# Reading an antibody interface on Arabidopsis SDF2

The surface this antibody Fv covered on stromal cell-derived factor 2-like protein (SDF2) of Arabidopsis thaliana was made almost entirely of loops. One stretch offered histidine, aspartate, valine and tyrosine ahead of a glycine, another set an arginine between a glutamine and an isoleucine, and a short proline-isoleucine segment added to the site.

The target sequence was: VEITYGSAIKLMHEKTKFRLHSHDVPYGSGSGQQSVTGFPGVVDSNSYWIVKPVPGTTEKQGDAVKSGATIRLQHMKTRKWLHSHLHASPISGNLEVSCFGDDTNSDTGDHWKLIIEGSGKTWKQDQRVRLQHIDTSGYLHSHDKKYQRIAGGQQEVCGIREKKADNIWLAAEGVYLPLNE

The starting binder was: VH: EVQLVESGGDLVQPGRSLRLSCAASGFEFSNYMMSWVRQAPGKGLEWVANIKQEGSIKYYPDSVKGRFTISRDNAKNSLYLQMNSLRVEDTALYYCAREDELDYGMDVWGQGTLVTVSS VL: DVLMTQSPLSLPVTPGEPASISCRSSQSIVHSEGVTYLEWYLQKPGQSPQLLIYRVSYRWSGVPDRFSGSGSGTDFTLKISRVEAEDVGVYYCMQGTHWPWTFGQGTKVEIK

Predicted starting complex, target first:
């Protein structure tokens, strides 16, 4: 199934099977922006991300997302953009990944390069991809470091500039909009 | 403005029951874990219960386990503490407090509701 | 249960001077993943507790930089570099690593 602009998808971390998650809970350190974590459950309304083009491009709903495209990911429920910057992440001290902005406010900290592993030319469901943040060069990353004060904790999500196995994500569950002809 | 407001504290005799409520406003209640913490008059703080966001996972110290039940109603933005078989040593100001899943601890507290257990 | 022992229990201070509060645990409070869940709370007179420091040394949002936390394993310290009149109240450490979560006895900071 093709991933098209306008699709609402869950992004699953390949190694841990946790899904990229956010909700209206800010970081208590760093930027103070809305937190982004890996969520252990499959059923989670806060794990949907809408694939959007960067402003000023001609891409429209239903167009396929090409390898190497710069995209934005909008958190469906809060309408904020997946974002990164130089603040330190809470557990590992890597690049903080947050949600920032709203429907009318987006900046270059919301821009991610889609990198398809292997020879694929367009983004498809279950395909191994990386998301590299444009401004920091950090890859969207997660690892087996959890917020564990209470059992069943969520994973830290951060940015790391090194290409590692833990920056591989798959488009999992979602509402995949039909491909334009 | 984030707020937690406790109610239901009263003067009761030992062996009786009492139900405390905590009303939450100014934030998305269902996104946060919740705790009850008590403070006996002139004494320090004692954690007495925690409940996760969905309400199915709960924790208690041995001092109240089996007698106290924490619960929540996310549709009503409300947290509850059912206290059964009350003892004189349960006399305290009872606070509700919220906690996120990021391990920052209890970042917002209510004003407390006073429970007095005496014969 | 993990016993948290604070010293001193009463700490009279002069405004502008430093203050230091010790908190010691009866066993290690380092979680198996290496994180130490040691928090500091301040209860000002007539008020509810408020979070100051989490995970040993990180200041909560809005907490002035004159507050700092340090320590490891079983021994922890809260320092106030220059005490202000608004800093009076009872300071509690709390461990969140082992069930049940437990607080220290409290340290009452007051103006001489």
């Amino acid at each position: 199934v093709e991933i098209t602009y306008g699709s609402a998808i869950k992004l699953m971390h390949e190694k841990t099977k946790f899904r990229l998650h956010s909700h209206d809970v800010p970081y208590g350190s760093g930027s103070g922006q809305q937190s982004v974590t890996g969520f252990p459950g499959v059923v989670d309304s806060n794990s949907y991300w809408i694939v959007k083009p960067v402003p000023g491009t001609t891409e429209k709903q239903g167009d396929a997302v090409k390898s190497g495209a710069t995209i934005r990911l909008q958190h469906m429920k809060t309408r904020k953009w997946l974002h990164s910057h130089l603040h330190a992440s809470p557990i590992s001290g890597n690049l903080e990944v947050s949600c920032f902005g709203d429907d009318t406010n987006s900046d270059t900290g919301d821009h991610w390069k889609l990198i398809i592993e292997g020879s694929g030319k367009t983004w498809k469901q279950d395909q191994r991809v990386r998301l590299q943040h444009i401004d920091t060069s950090g890859y969207l990353h997660s690892h087996d470091k959890k917020y564990q004060r209470i059992a069943g904790g969520q994973q830290e999500v951060c940015g790391i500039r090194e290409k590692k196995a833990d920056n591989i994500w798959l488009a999992a569950e979602g509402v995949y909009l039909p491909l334009n002809e | 403005e984030v707020q937690l407001v406790e109610s239901g504290g009263d003067l009761v005799q030992p062996g009786r029951s009492l139900r405390l409520s905590c009303a939450a406003s100014g934030f998305e209640f269902s996104n946060y874990m919740m705790s009850w913490v008590r403070q006996a008059p002139g004494k320090g703080l004692e954690w007495v219960a925690n409940i996760k966001q969905e309400g199915s996972i709960k924790y208690y110290p041995d001092s109240v386990k089996g007698r106290f039940t924490i619960s929540r109603d996310n549709a009503k933005n409300s947290l509850y503490l059912q206290m059964n078989s009350l003892r004189v040593e349960d006399t305290a100001l009872y606070y509700c407090a919220r906690e996120d899943e990021l391990d920052y601890g209890m970042d917002v507290w209510g004003q407390g509701t006073l429970v007095t257990v005496s014969s | 249960d993990v016993l948290m022992t604070q010293s001193p229990l009463s700490l009279p201070v002069t405004p502008g001077e430093p203050a230091s509060i010790s908190c010691r645990s009866s066993q290690s409070i380092v979680h198996s993943e290496g994180v130490t869940y040691l928090e500091w709370y301040l209860q000002k007179p007539g008020q509810s507790p408020q979070l100051l420091i989490y995970r040993v040394s990180y200041r909560w949002s809005g907490v002035p930089d004159r507050f700092s936390g340090s320590g490891s394993g079983t021994d922890f310290t809260l320092k106030i570099s220059r005490v202000e009149a608004e800093d009076v109240g009872v300071y509690y450490c709390m461990q969140g690593t082992h069930w049940p979560w437990t607080f220290g006895q409290g340290t009452k900071v007051e103006i001489k």

All structures and outcomes here were computed, not measured, and real binding may differ. Binder residues carry a VH or VL prefix, and unprefixed residues belong to the target. Numbering runs sequentially along each chain and follows no antibody scheme.

## Round 1: VL R55M

VL R55, in CDR-L2, only grazed target P90, I91 and Y147. For the VL R55M variant, the predicted verdict was a severely impaired binder relative to the starting parent sequence.

The variant could not be placed reliably on the target. Methionine keeps much of arginine's length but lacks its charge and hydrogen-bond donors, which may have mattered, although such light contacts hardly explained so large a loss.

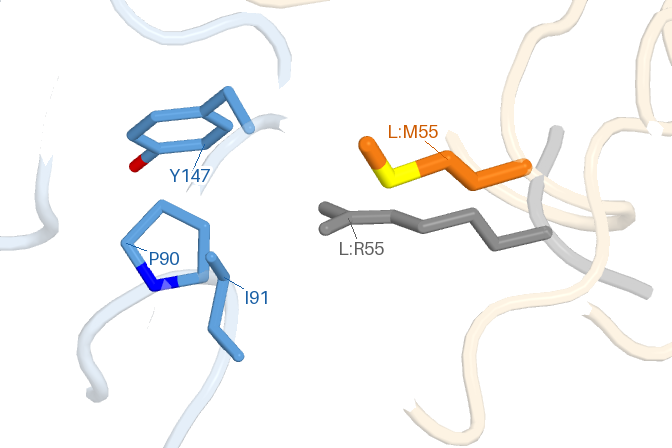
VL R55M is shown with target P90, I91 and Y147, with the old side chain gray, the new one orange and target residues blue. In every panel, a dashed line is a polar contact in that particular model; the description keeps to bonds found in a majority of the models.

## Round 2: VL V35Y

VL V35, in CDR-L1, had no lasting contact with the target. Carrying VL V35Y, the Fv was predicted to bind more strongly than the parent sequence, and the mutation was kept.

The tyrosine rested against target I91, while VH Y104 gained packing and a backbone hydrogen bond with S29. The larger side chain probably bridged a gap to a hydrophobic patch that valine could not reach.

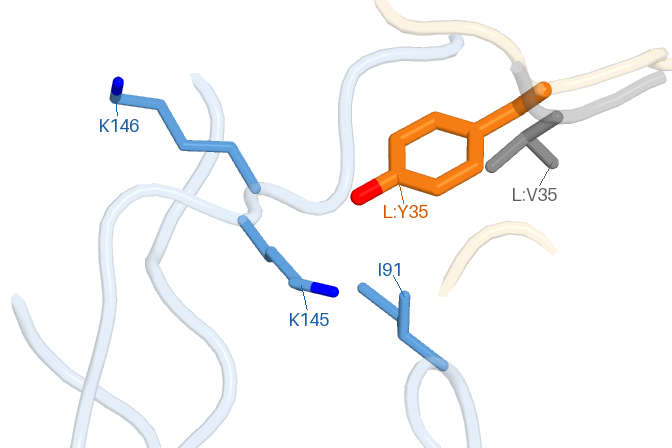
VL V35Y is shown with target I91, K145 and K146.

## Round 3: VL R55Q

In the new parent sequence, VL R55 donated a hydrogen bond to the backbone of target P90. VL R55Q left the modelled hold on the target far looser.

No dependable pose emerged. Since both polar glutamine and nonpolar methionine had fared badly, the position seemed to need arginine's reach, its positive charge, or both.

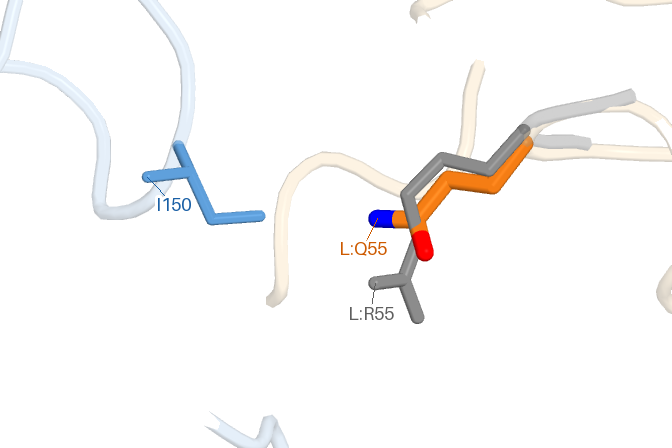
VL R55Q is shown with target I150, the old binder overlaid on the new pose.

## Round 4: VH L102T and VH D103Q

In CDR-H3, VH L102 lay against target Y27, S35 and Y147, while VH D103 touched Y147 and R149 and hydrogen-bonded to the backbone of Q148 and R149. Once VH L102T and VH D103Q were introduced, the Fv became a much weaker binder in the prediction.

Its placement was uncertain. Threonine offers less hydrophobic surface to the two tyrosines, and glutamine may have been too long to preserve the backbone bonds, so either could have been responsible.

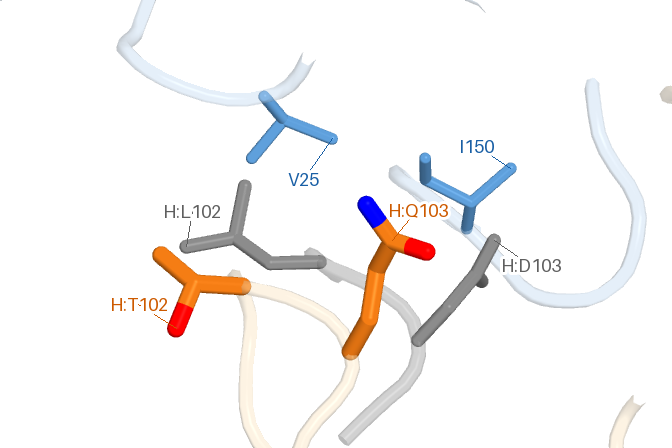
VH L102T and VH D103Q are shown with target V25 and I150, the old binder overlaid on the new pose.

## Round 5: VH N31D

VH N31, in CDR-H1, hydrogen-bonded to target H23 and sat against both H23 and V25. The computed verdict on VH N31D was a greatly impaired binder compared with the parent sequence.

The model gave no convincing complex. Aspartate keeps asparagine's shape but trades a hydrogen-bond donor for a negative charge, plausibly unwelcome beside a loop carrying target D24.

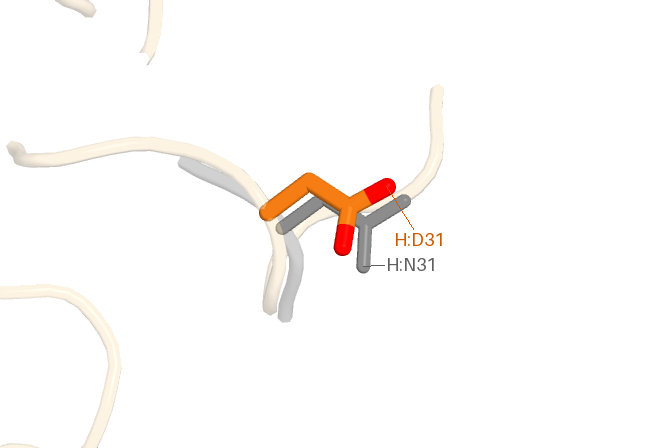
VH N31D is shown with the old binder overlaid on the new pose and no target residue near enough to draw.

## Round 6: VH Y32N and VH M33F

Further along CDR-H1, VH Y32 covered target V25 and VH M33 leaned on I150. With VH Y32N and VH M33F, the Fv was expected to bind far more weakly than the parent sequence.

There was no trustworthy pose to inspect. Asparagine may have left V25 uncovered, or the rigid phenyl ring may have fitted poorly against I150, but the pair could not be separated.

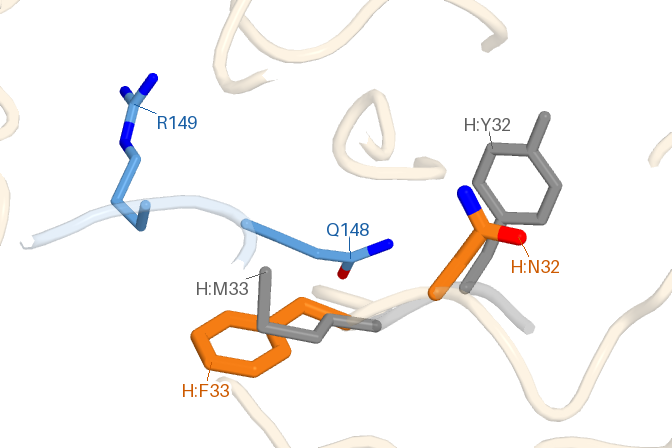
VH Y32N and VH M33F are shown with target Q148 and R149, the old binder overlaid on the new pose.

## Round 7: VH M33W and VH D100N

VH M33 contacted target I150, whereas VH D100, in CDR-H3, had no consistent partner on the target. VH M33W with VH D100N left the predicted hold tighter, and both entered the parent sequence.

Tryptophan spanned I150 and A151, and the asparagine brushed V25 and I150. VH L102 gained packing against V25, as did VL E39 against R149, although VH K52 and VH Y59 let go of I150 and VH K52 lost its bond to the A151 backbone. The broad indole may have taken over their job, and removing a negative charge may also have helped.

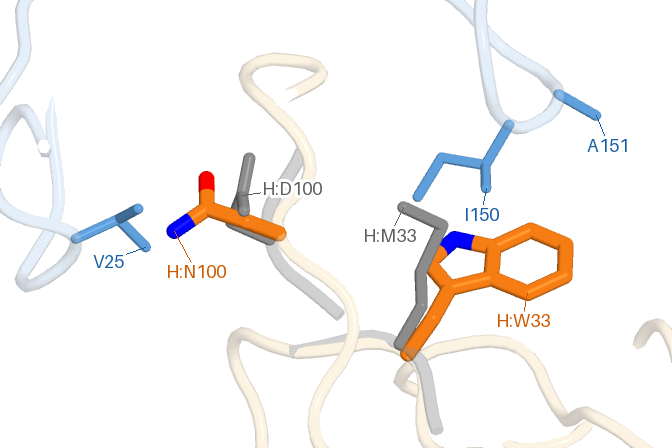
VH M33W and VH D100N are shown with target V25, I150 and A151.

## Round 8: VH N100D and VL E33M

VH N100 lightly touched target V25 and I150, and VL E33, in CDR-L1, lay against Q148. Once VH N100D and VL E33M were introduced, modelled binding became much weaker than that of the parent sequence.

The Fv found no well-defined position. Methionine may have suited the polar Q148 poorly, or the aspartate, tolerated earlier, may have been costly alongside VH W33.

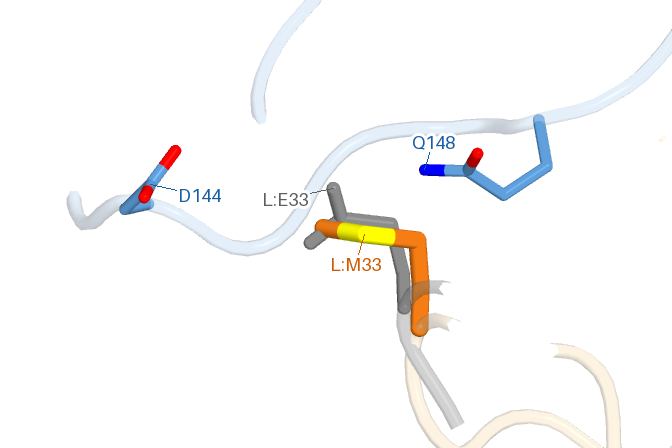
VL E33M is shown with target D144 and Q148.

## Round 9: VH N100D and VL E39M

VL E39, in CDR-L1, formed a salt bridge with target R149, and VH N100 still skimmed V25 and I150. For VH N100D with VL E39M, the predicted verdict was a binder badly impaired relative to the parent sequence.

Methionine kept the packing against R149 but lost the charge pairing, and the aspartate just reached P26 and R149. VH D103 picked up a salt bridge to R149, but VL E33 came near the like-charged D144, and VH N31 lost its hydrogen bonds to H23 and the D24 backbone. Disturbed electrostatics around the arginine was a likely cause, to which both mutations could have contributed.

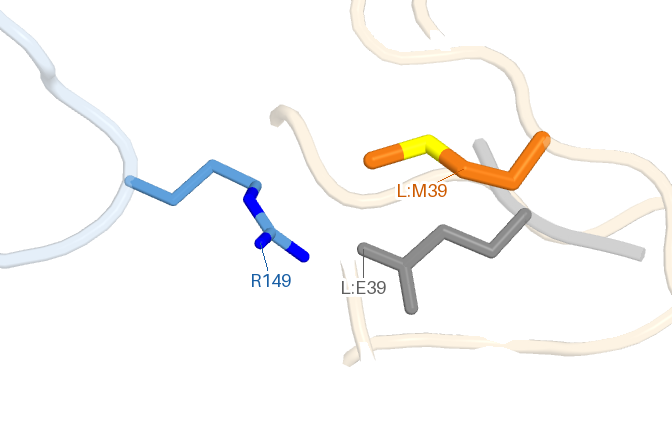
VL E39M is shown with target R149.

## Round 10: VH Y32W and VH N100D

VH Y32 rested on target V25, which VH N100 also grazed. Carrying VH Y32W and VH N100D, the Fv was predicted to be a far weaker binder than the parent sequence.

No reliable arrangement was found. Tryptophan may have been too bulky here. Still, every variant that restored VH D100 had fared badly, which cast suspicion on the aspartate without isolating it.

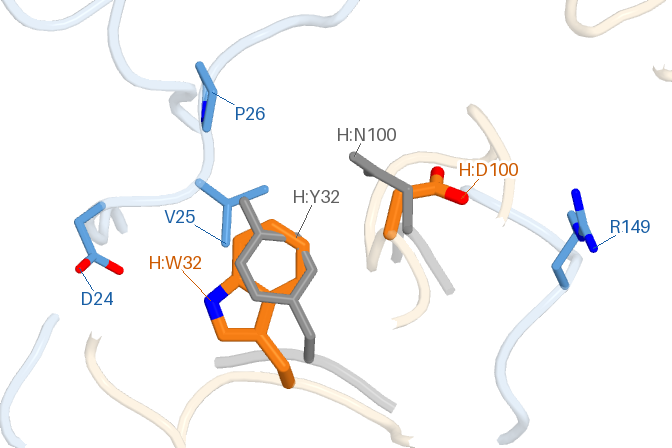
VH Y32W and VH N100D are shown with target D24, V25, P26 and R149.

## Round 11: VH E28T, VL W60F and VL W101Y

VH E28 in CDR-H1 scarcely reached target D24, VL W60 in CDR-L2 lay over G28, and VL W101 in CDR-L3 contacted R149 and I150. Together, VH E28T, VL W60F and VL W101Y left the computed hold tighter, and all three joined the parent sequence.

Threonine packed against D24 and hydrogen-bonded to it, phenylalanine stayed on G28, and tyrosine gave up I150 but added a hydrogen bond to R149. VH E99 regained the salt bridge to R149 seen at the start, and VL S61 formed a backbone-to-backbone bond with G28, while VH N31 lost its bond to H23. Replacing an acid near D24 and offering R149 a hydroxyl both made chemical sense, though no single mutation could be credited.

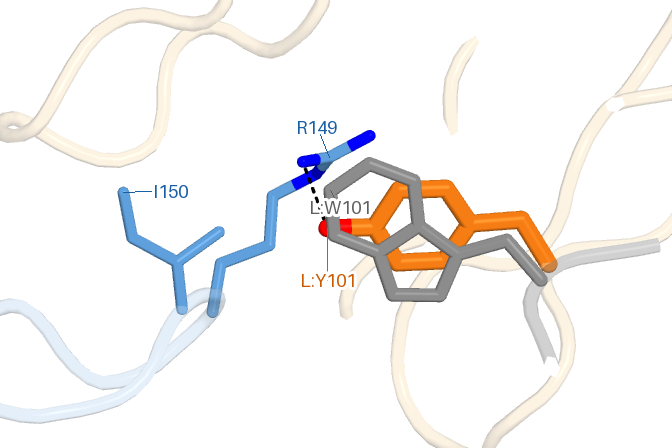
VL W101Y is shown with target R149 and I150.

## Round 12: VH T28E, VL Y54M and VL F60W

VH T28 hydrogen-bonded to target D24, framework residue VL Y54 brushed S29, and VL F60 covered G28. Once VH T28E, VL Y54M and VL F60W were introduced, predicted binding fell far below that of the parent sequence.

Glutamate made no stable contact, methionine grazed G28 and S29, and tryptophan remained on G28. VH N31 lost its bond to the D24 backbone, VH E101 its packing against V25, and VH Y104 its packing against S29. The grip along this loop seemed to slacken, perhaps through repulsion from D24 or loss of the framework ring's support.

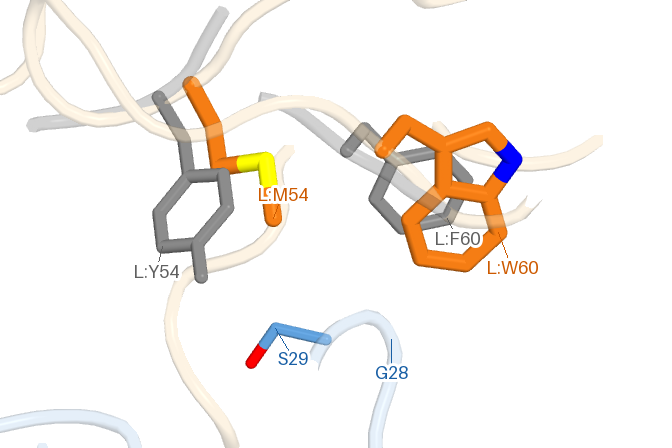
VL F60W and VL Y54M are shown with target G28 and S29.

## Round 13: VH W33M, VH G105Y and VL Y101W

VH W33 covered target I150 and A151, VH G105 in CDR-H3 lay just within reach of R149, and VL Y101 hydrogen-bonded to that arginine. The modelled verdict on VH W33M, VH G105Y and VL Y101W was severe impairment relative to the parent sequence.

The complex had no clear geometry. Two mutations restored residues present in earlier parent sequences, so crowding by tyrosine in place of glycine was a reasonable suspect, though it was not tested alone.

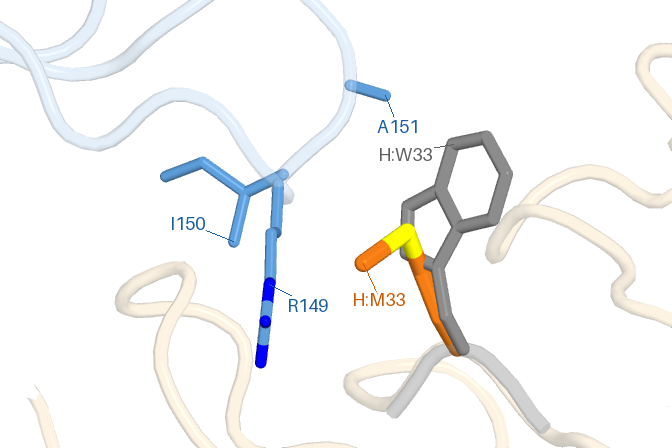
VH W33M is shown with target R149, I150 and A151.

## Round 14: VL M94Y

VL M94, in CDR-L3, made only glancing contact with target R149. Carrying VL M94Y, the Fv was expected to bind much more weakly, so the parent sequence stood.

Tyrosine touched R149 just as lightly. Elsewhere, VH N31 exchanged its bond to the D24 backbone for one to H23, VH Y32 took up a bond to that backbone, and VH N31 and VH E101 both lost V25. The ring may have shifted neighbouring loops, but its own contacts did not explain the loss.

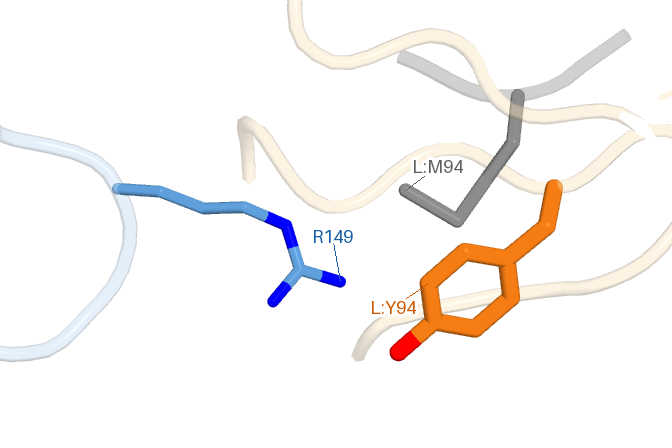
VL M94Y is shown with target R149.

## What the predictions favored on SDF2

The best design came from round 11 and was predicted to bind far better than the start. It carried VH E28T, VH M33W, VH D100N, VL V35Y, VL W60F and VL W101Y.

Its sequence was: VH: EVQLVESGGDLVQPGRSLRLSCAASGFTFSNYWMSWVRQAPGKGLEWVANIKQEGSIKYYPDSVKGRFTISRDNAKNSLYLQMNSLRVEDTALYYCARENELDYGMDVWGQGTLVTVSS VL: DVLMTQSPLSLPVTPGEPASISCRSSQSIVHSEGYTYLEWYLQKPGQSPQLLIYRVSYRFSGVPDRFSGSGSGTDFTLKISRVEAEDVGVYYCMQGTHWPYTFGQGTKVEIK

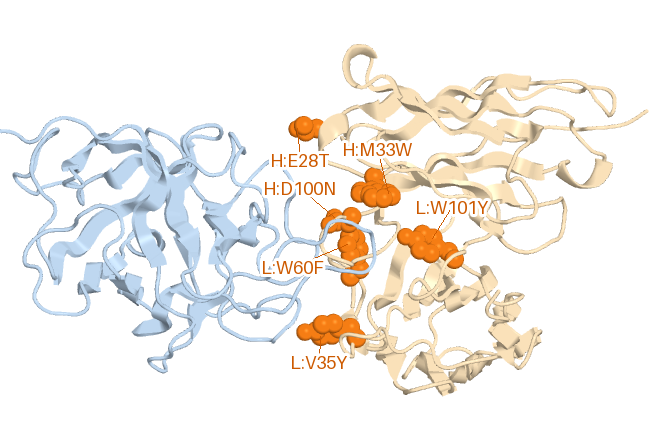
The whole final complex is shown with the target pale blue, the binder pale orange and side chains that differ from the start as orange spheres.

The predictions favored a polar enclosure for target R149, with acids at VH E99 and VL E39, a hydroxyl at VL Y101, and VH D103 holding the backbone. Around it they favored hydrophobic cover: VH W33 on I150 and A151, VL Y35 on I91, VH Y32 on V25, and VH L102 among V25, Y27 and Y147. Neutral hydrogen-bonding side chains at VH T28 and VH N31 suited D24, while the rings of VH Y104 and VL F60 suited G28, and VL R55 reached the P90 backbone.

Single mutations argued against replacing VL R55 with a neutral side chain, making VH N31 acidic, or putting tyrosine in place of VL M94. Less directly, combined mutations argued against acids at VH positions 28 and 100, removing the charge of VL E39, and adding bulk at VH G105. Several of these positions had only marginal contact with the target, so in these predictions a light contact was no sign that a residue was free to change.